# Mutating a nanobody against coat protein VP1

The target is coat protein VP1, from Bacillaceae.

Target sequence: MGFCVFPGYRYCGPGCSGPGAPINRVDAACRAHDQCYRSNVPRARCDQEFMRRLQPLIHPHTREGRHARTIYNFMKLRSRFNRF

Starting nanobody, numbered sequentially along its chain: QVQLVESGGALVQPGGSLRLSCAASGFIFRMYAMRWYRQAPGKEREWVAAILLIDGETTYEDSVKGRFTISRDDARNTVYLQMNSLKPEDTAVYYCAAILIFPVELSSGERDTTHWGQGTQVTVSS

This is the structural model for those sequences.
Amino acid sequence: MGFCVFPGYRYCGPGCSGPGAPINRVDAACRAHDQCYRSNVPRARCDQEFMRRLQPLIHPHTREGRHARTIYNFMKLRSRFNRF
Amino acid sequence: QVQLVESGGALVQPGGSLRLSCAASGFIFRMYAMRWYRQAPGKEREWVAAILLIDGETTYEDSVKGRFTISRDDARNTVYLQMNSLKPEDTAVYYCAAILIFPVELSSGERDTTHWGQGTQVTVSS
């Protein structure tokens, strides 16, 4: 059963793979991350690039900015454990 | 591995309140989204409320906004659903689910991304 992490998002989450254009810049970063994972780029590099794209989007007062922070913090936590 | 046990379901009168609990056991609780679902007789299971454990962000299905509140106790690895102003339409089996939101190994991790509890019955009737 597919799961998009946030309402209305199309590319962020397990089984969350469109269709259609990303709804904002965070969703676009998720799509790029999905595409990177399907390439021959090492997944650790895909994750680093994902975090790099998200970091300047972090903002406490917008929905998009809070979603960027949430995903960024998740990826940071996950990098400590490297198996998820 | 994640194991989920729901509790707190009961028979209540319309307008009443009830608090459901979902106790989780696992090593990395904050790596999950926790969601409540419900399934009424003859209907498909529907999403009700969610919380992202990494930062506490919550979302709700429109019909429960303002009446239901999802919360958590990280020390006990437990998620709660506070249900107020209950209506007969809220009668259902309520399930909690734990969802790993960005698995690394999509082919393997997708099989292990969602864990379900057994459910707890909520009945709202006179």

All structures and changes in binding described here are computed predictions, not laboratory measurements.

## Round 1: p.Ile28Leu, p.Arg35Ser, p.Phe102Met

In the nanobody's first binding loop, CDR1, Ile28 rests on target Phe81 and Arg35 on target Phe3. In CDR3, Phe102 sits among target Cys12, Phe50, Ile71, Phe74 and Met75, with a backbone hydrogen bond to Arg78.

The mutant is a poorer predicted binder, so the starting design stays. It cannot be placed reliably on the target, leaving its contacts unknown. Methionine may fill the hydrophobic pocket less well than a ring, but the other mutations could also contribute.

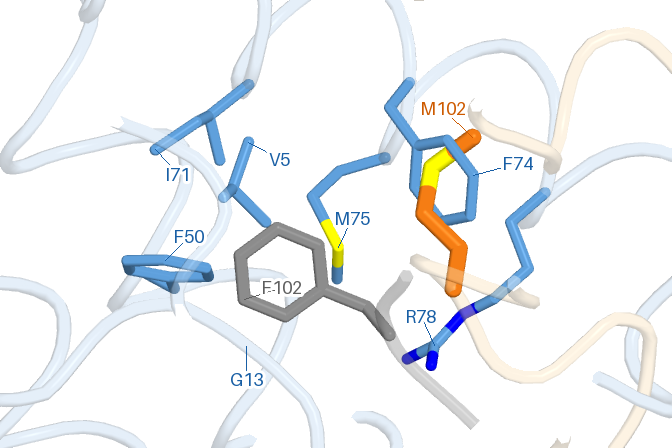
The p.Phe102Met variant is laid onto the earlier pose, with the old side chain gray, the new one orange, and target residues including Phe50, Ile71 and Phe74 blue. Dashes in these pictures mark polar contacts in a single prediction; a bond that most other predictions lack is treated as absent in the text.

## Round 2: p.Ile101Met, p.Glu105Arg

In CDR3, Ile101 lies against target Phe3, Val5 and Phe74, while Glu105 only grazes target Arg43.

The calculation favors this pair, and the mutant becomes the best design so far. Met101 contacts target Val5 and Phe74, and Arg105 still just brushes target Arg43. Elsewhere, nanobody Met31 gains target Phe81, and nanobody Phe102 gains target Gly13. Flexible, unbranched methionine may let the loop settle better, though neither mutation is tested alone.

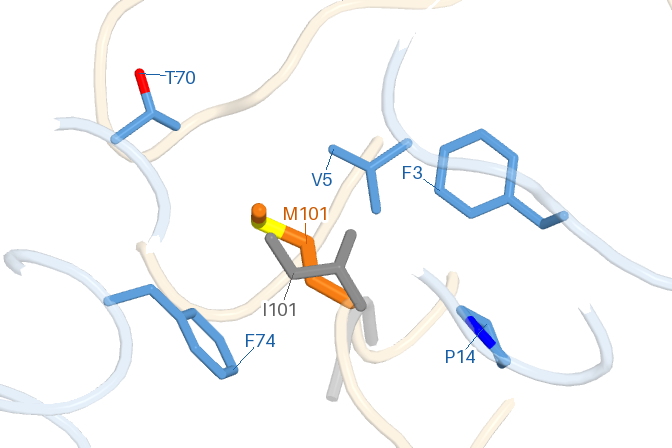
The p.Ile101Met site is shown with target Phe3, Val5 and Phe74.

## Round 3: p.Leu100Arg, p.Ser107Asn

CDR3's Leu100 makes only glancing contact with target Pro14, and nanobody Ser107 has no lasting partner.

The result is a far poorer predicted binder and is set aside. No dependable binding mode emerges, and the old contacts do not explain the loss. Leu100 might support the loop's own shape.

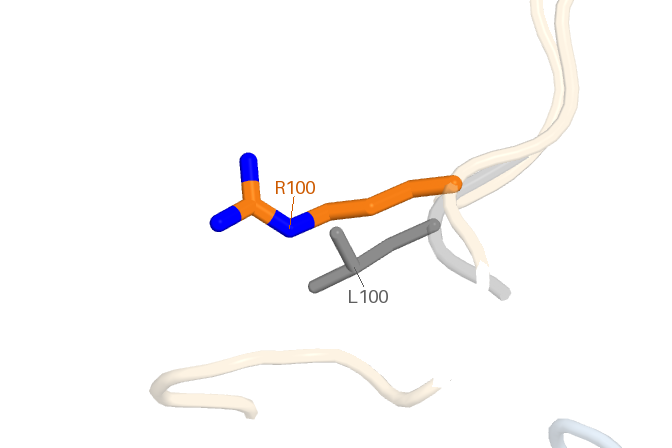
The p.Leu100Arg site has no target residue near enough to draw.

## Round 4: p.Met31Leu, p.Met101Leu, p.Phe102Arg

Met31 in CDR1 leans on target Phe74, Leu77, Arg78 and Phe81. In CDR3, Met101 meets target Val5 and Phe74, and Phe102 fills the pocket of target Cys12, Gly13, Phe50, Ile71 and Phe74.

The calculation strongly disfavors the combination, and the round 2 design stands. The new contacts are uncertain. Burying a charge among nonpolar groups is costly, which makes Arg102 the leading suspect.

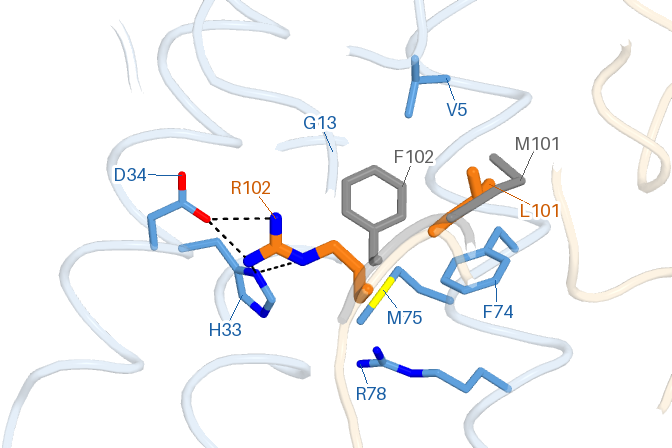
Mutations p.Phe102Arg and p.Met101Leu appear with target Val5, His33, Asp34 and Phe74.

## Round 5: p.Ile54Thr, p.Phe102Ala

Ile54 in CDR2 lies on target Asn73 and Phe74, and nanobody Phe102 reaches the same Phe74 from within its pocket.

This variant is a poorer predicted binder and is dropped. Its position on the target is unresolved. Both substitutions remove nonpolar surface, so either could leave the target helix less well covered.

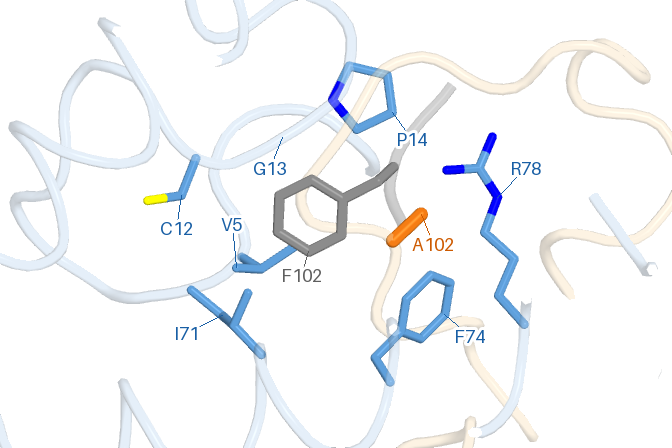
The p.Phe102Ala site is drawn among target Cys12, Gly13, Ile71 and Phe74.

## Round 6: p.Leu106Thr, p.Ser107Arg

In the best design so far, neither Leu106 nor Ser107 of CDR3 touches the target consistently.

Predicted binding is about the same, and the mutations are not carried forward. Thr106 and Arg107 likewise find no regular partner. This stretch probably tolerates the added polarity and charge because it lies outside the interface core.

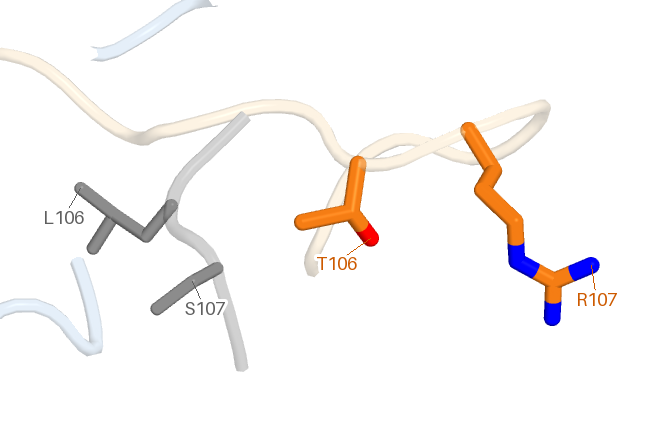
Mutations p.Leu106Thr and p.Ser107Arg are shown with the old binder laid onto the new pose and no target residue within drawing range.

## Round 7: p.Phe29Leu, p.Pro103Asp, p.Val104Thr

Phe29 in CDR1 has no persistent target contact. In CDR3, Pro103 sits against target Pro14, and Val104 against target Arg78.

These changes are heavily disfavored by the calculation and are discarded. No trustworthy complex results. Proline restricts the backbone, so replacing it may loosen the loop beside nanobody Phe102, although the other mutations cannot be cleared.

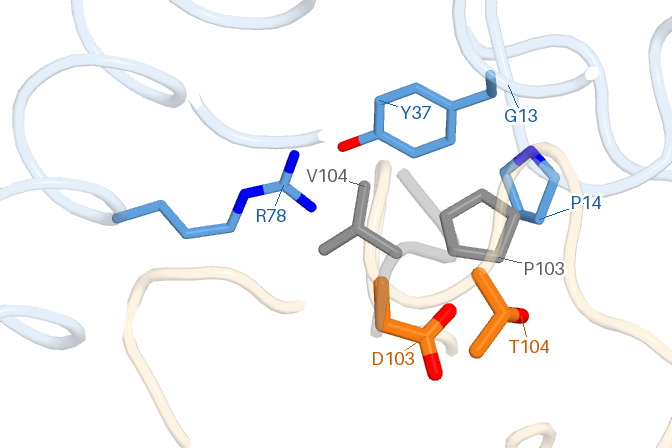
Target Gly13, Pro14, Tyr37 and Arg78 accompany p.Val104Thr and p.Pro103Asp.

## Round 8: p.Phe29Val, p.Arg30Trp, p.Met101Trp

Nanobody Phe29, without a stable target partner, changes along with Arg30, which lies on target Leu77. Nanobody Met101 touches target Val5 and Phe74.

A much poorer predicted binder results, so the round 2 design remains. The mutant's placement is unclear. A rigid tryptophan at 101 may crowd a space that suits slimmer side chains, or the CDR1 changes may distort that loop.

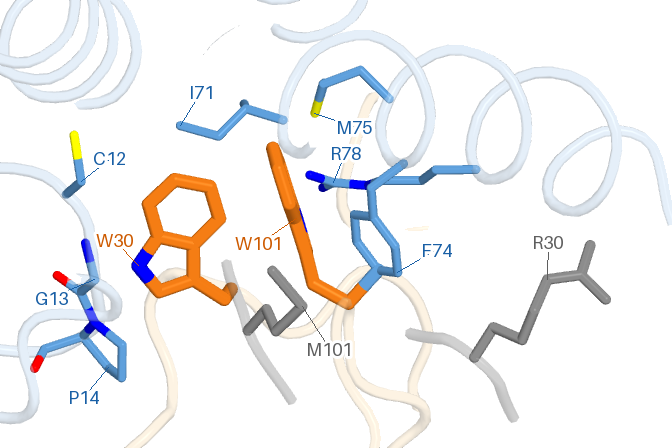
Mutations p.Met101Trp and p.Arg30Trp are shown with target Pro14, Ile71, Phe74 and Arg78.

## Round 9: p.Arg30Tyr, p.Phe102Lys, p.Val104Ile

On the nanobody, Arg30 contacts target Leu77, Phe102 occupies the pocket around target Phe50 and Phe74, and Val104 meets target Arg78.

The calculation disfavors this set by a wide margin, and it is not kept. Its contacts cannot be assigned. As in round 4, a positive charge replaces the buried ring, a likely though unisolated cause.

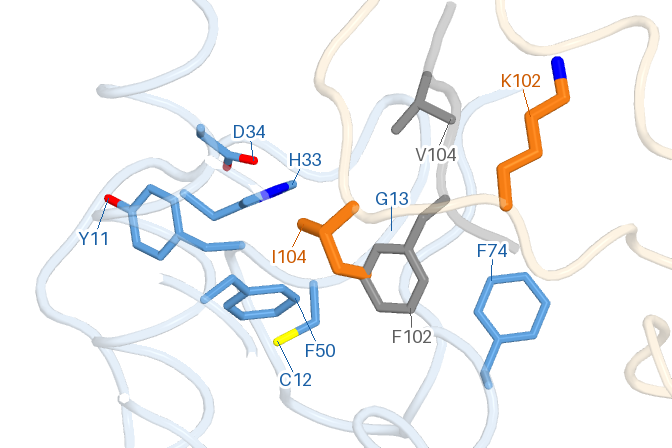
Mutations p.Phe102Lys and p.Val104Ile appear beside target Cys12, Asp34, Phe50 and Phe74.

## Round 10: p.Met31Leu, p.Glu57Tyr

CDR1's Met31 covers target Phe74, Leu77, Arg78 and Phe81. Glu57 in CDR2 only skims target Phe6, His67 and Thr70.

The mutant is a better predicted binder and becomes the best design so far. Leu31 retains target Phe74, Leu77 and Arg78, while Tyr57 now rests on target Phe6. That aromatic contact plausibly helps, though the credit cannot be divided. Leucine's acceptance at 31 also suggests that round 4 suffers from its CDR3 mutations.

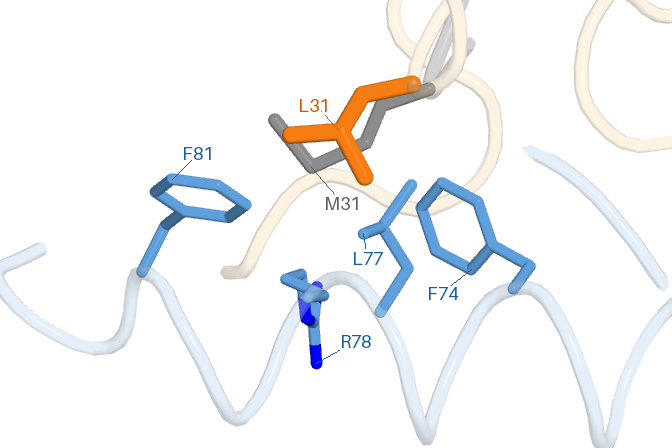
The p.Met31Leu site is drawn with target Phe74, Leu77, Arg78 and Phe81.

## Round 11: p.Ala33Ser, p.Leu106Ser

Ala33 in CDR1 touches target Phe3, whereas Leu106 in CDR3 holds no regular contact.

The pair is disfavored by the calculation and left behind. Ser33 still meets target Phe3, and Ser106 remains unengaged, so the contacts alone do not explain the decline. Since polar threonine is tolerated at 106 in round 6, the likelier cost is a hydroxyl against the target's nonpolar ring.

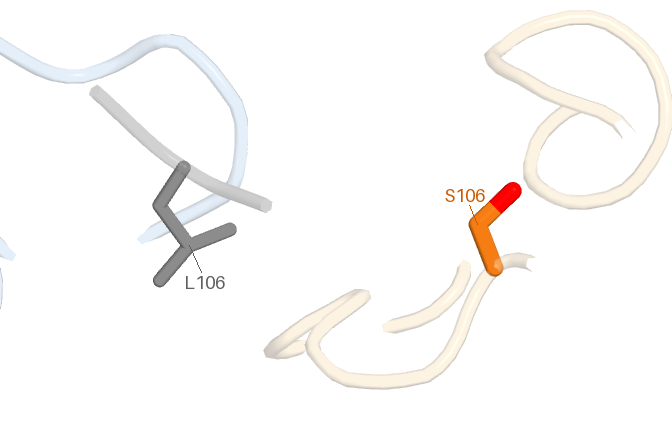
The p.Leu106Ser site is shown with the old binder laid onto the new pose and no target residue close enough to include.

## Round 12: p.Asp55Asn, p.Gly109Ala

Asp55 in CDR2 sits against target Thr70 and hydrogen bonds to it. Gly109 in CDR3 has no consistent target contact.

This is a far poorer predicted binder, and the round 10 design stays. No reliable arrangement is found. Neutral asparagine may accept the threonine's hydrogen bond less strongly than a carboxylate, or the loop may need glycine's backbone freedom.

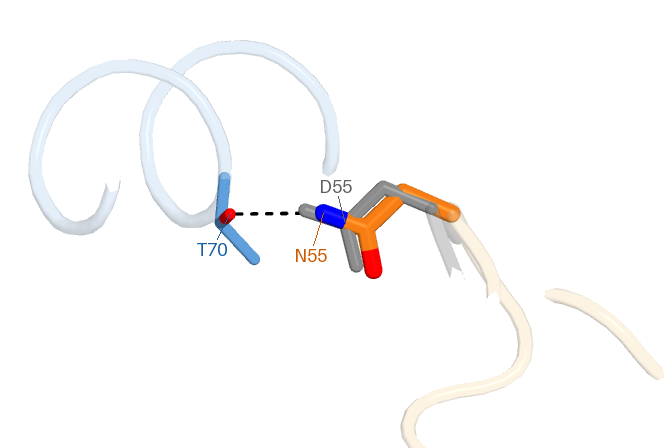
Target Thr70 is drawn beside p.Asp55Asn.

## Round 13: p.Ile28Val, p.Ile54Phe, p.Asp55Ser

These nanobody positions follow one target helix: Ile28 touches target Phe81, Ile54 covers target Asn73, Phe74 and Leu77, and Asp55 hydrogen bonds to target Thr70.

Strongly disfavored by the calculation, the variant is dropped. Its binding geometry is uncertain. Phenylalanine may be too bulky at 54, and serine may be too short to preserve the bond at 55.

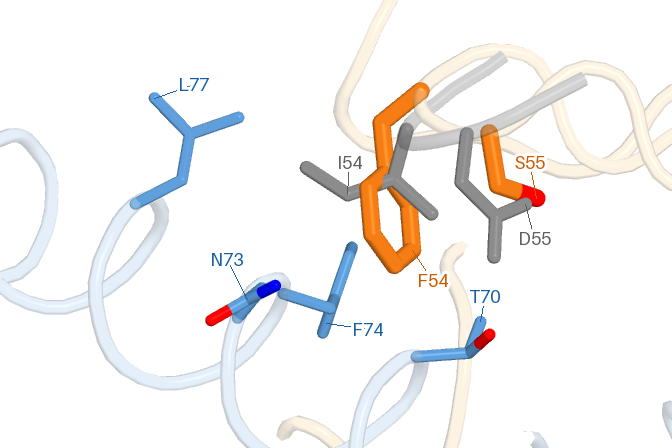
Mutations p.Ile54Phe and p.Asp55Ser appear with target Thr70, Asn73, Phe74 and Leu77.

## Round 14: p.Met101Leu, p.Phe102Gly, p.Val104Ser

In the current CDR3, Met101 touches target Phe74, and Val104 meets target Tyr37 and Arg43. Nanobody Phe102 nestles among target Cys12, Gly13, Cys30, Ile71 and Phe74.

The mutant is a much poorer predicted binder and is not retained. It has no well-defined position on the target. Glycine at 102 would both empty the pocket and slacken the loop, which probably contributes.

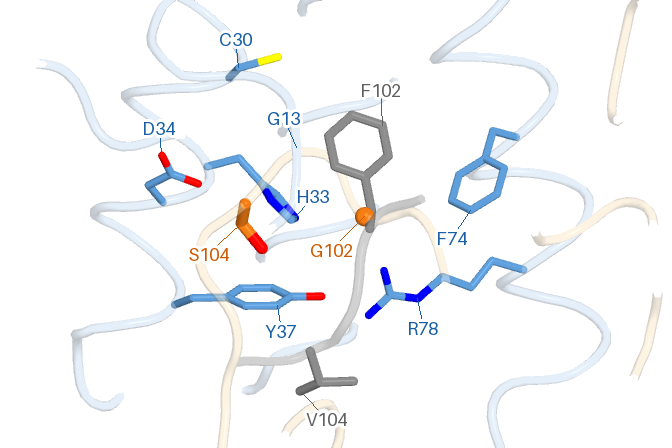
Target Cys30, Tyr37, Phe74 and Arg78 are shown around p.Phe102Gly and p.Val104Ser.

## Round 15: p.Phe102Gly, p.Val104Leu, p.Ser107Tyr

Nanobody Phe102 again starts in its pocket, with Val104 against target Tyr37 and Arg43. Nanobody Ser107 lacks a lasting contact.

The calculation sharply disfavors this variant too, leaving the round 10 design in place. New contacts cannot be read with confidence. Larger side chains farther along the loop apparently do not make up for the missing ring.

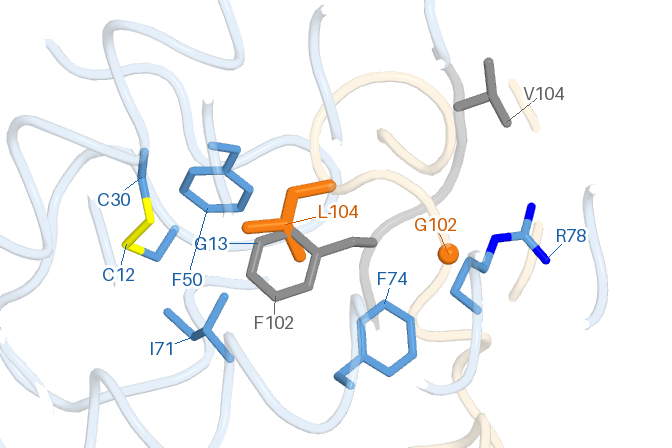
Mutations p.Phe102Gly and p.Val104Leu are drawn with target Cys12, Cys30, Phe50, Ile71 and Phe74.

## Round 16: p.Arg30His, p.Asp55Glu

Nanobody Arg30 lies on target Leu77, close to the like charge of target Arg80. Nanobody Asp55 holds its hydrogen bond to target Thr70.

The pair gives a far poorer predicted binder and is discarded. The complex is too uncertain to interpret. Any relief of charge repulsion seems outweighed, perhaps because glutamate's extra length misplaces the carboxylate or because histidine covers target Leu77 less well.

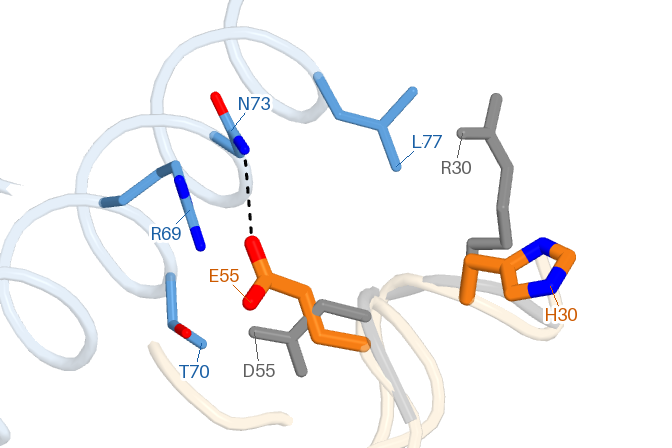
Mutations p.Asp55Glu and p.Arg30His appear with target Arg69, Thr70, Asn73 and Leu77.

## Round 17: p.Leu31Glu, p.Arg35Leu

In CDR1, Leu31 presses against target Phe74, Leu77 and Arg78, and Arg35 lies against target Phe3.

The calculation strongly disfavors the mutant, and neither change is kept. No credible placement is obtained. Glutamate probably suits this largely nonpolar patch poorly, even with target Arg78 nearby. Losing nanobody Arg35, also replaced in round 1, may add to the cost.

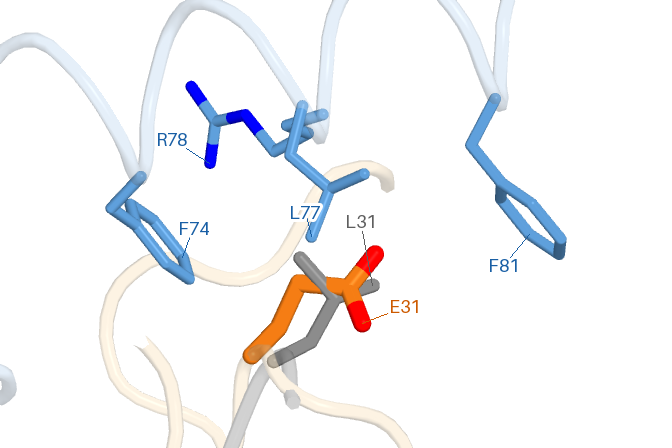
The p.Leu31Glu site is shown against target Phe74, Leu77, Arg78 and Phe81.

## Round 18: p.Leu53Asn, p.Val104Asp, p.Arg111Lys

Leu53 in CDR2 and Arg111 in CDR3 have no regular target partners. Nanobody Val104 rests on target Tyr37 and Arg43.

This variant is a far better predicted binder and becomes the best design so far. Asn53 and Lys111 remain unengaged, and Asp104 only brushes target Arg43 and Arg78. Elsewhere, nanobody Ala50 gains target Phe3, and nanobody Pro103 gains a backbone hydrogen bond to target Arg78.

A negative charge may suit the neighboring arginines, although no firm salt bridge appears. The gain could also reflect resettled loops, and no single mutation can claim it.

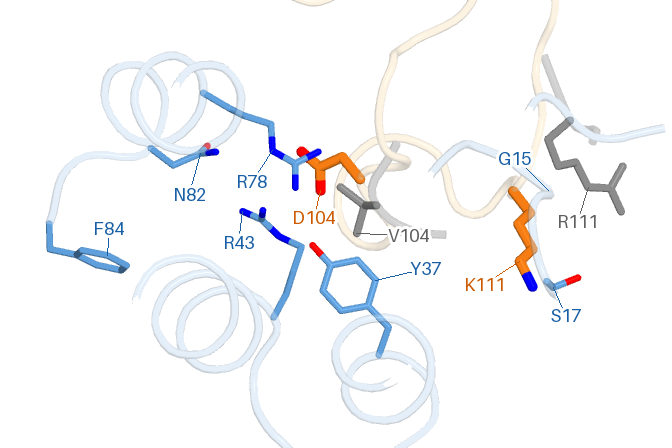
Mutations p.Val104Asp and p.Arg111Lys are drawn with target Tyr37, Arg43 and Arg78.

## The final design

The best design overall comes from round 18: QVQLVESGGALVQPGGSLRLSCAASGFIFRLYAMRWYRQAPGKEREWVAAILNIDGYTTYEDSVKGRFTISRDDARNTVYLQMNSLKPEDTAVYYCAAILMFPDRLSSGEKDTTHWGQGTQVTVSS

It carries p.Ile101Met and p.Glu105Arg from round 2, p.Met31Leu and p.Glu57Tyr from round 10, and p.Leu53Asn, p.Val104Asp and p.Arg111Lys from round 18. It is a far better predicted binder than the start, and its interface is modelled with confidence.

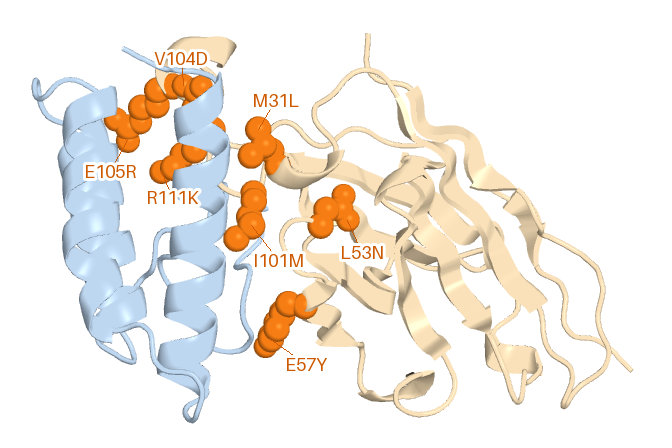
The whole final complex shows the target in pale blue, the binder in pale orange, and side chains that differ from the start as orange spheres.

## What this target wants from a binder

The predictions favor phenylalanine at nanobody position 102, buried among target Cys12, Cys30, Phe50, Ile71 and Phe74. Every variant that replaces it is disfavored, though each also carries other mutations. Beside it, the favored CDR3 has methionine at 101 on target Phe74 and proline at 103 on target Pro14, with backbone hydrogen bonds from 102 and 103 to target Arg78.

Along the target helix from Asn73 to Phe81, the favored designs place aliphatic side chains at nanobody positions 28, 31 and 54 and arginine at 30, while aspartate at 55 bonds to target Thr70. The target loop from Phe3 to Pro7 is covered by nanobody Ala33, Arg35, Ala50, Leu52, Thr59 and Ile99, together with an aromatic Tyr57 that also hydrogen bonds to target His67. Aspartate at 104, near target Arg43 and Arg78, belongs to the most favored combination.

On the evidence of these combined mutations, the predictions favor avoiding charged or tiny residues at nanobody position 102, polar groups at 31 and 33, bulky rings at 54 and 101, and even conservative replacements for Asp55. Positions 106 and 107 appear more forgiving, but scant contact with the target does not by itself make a residue safe to change.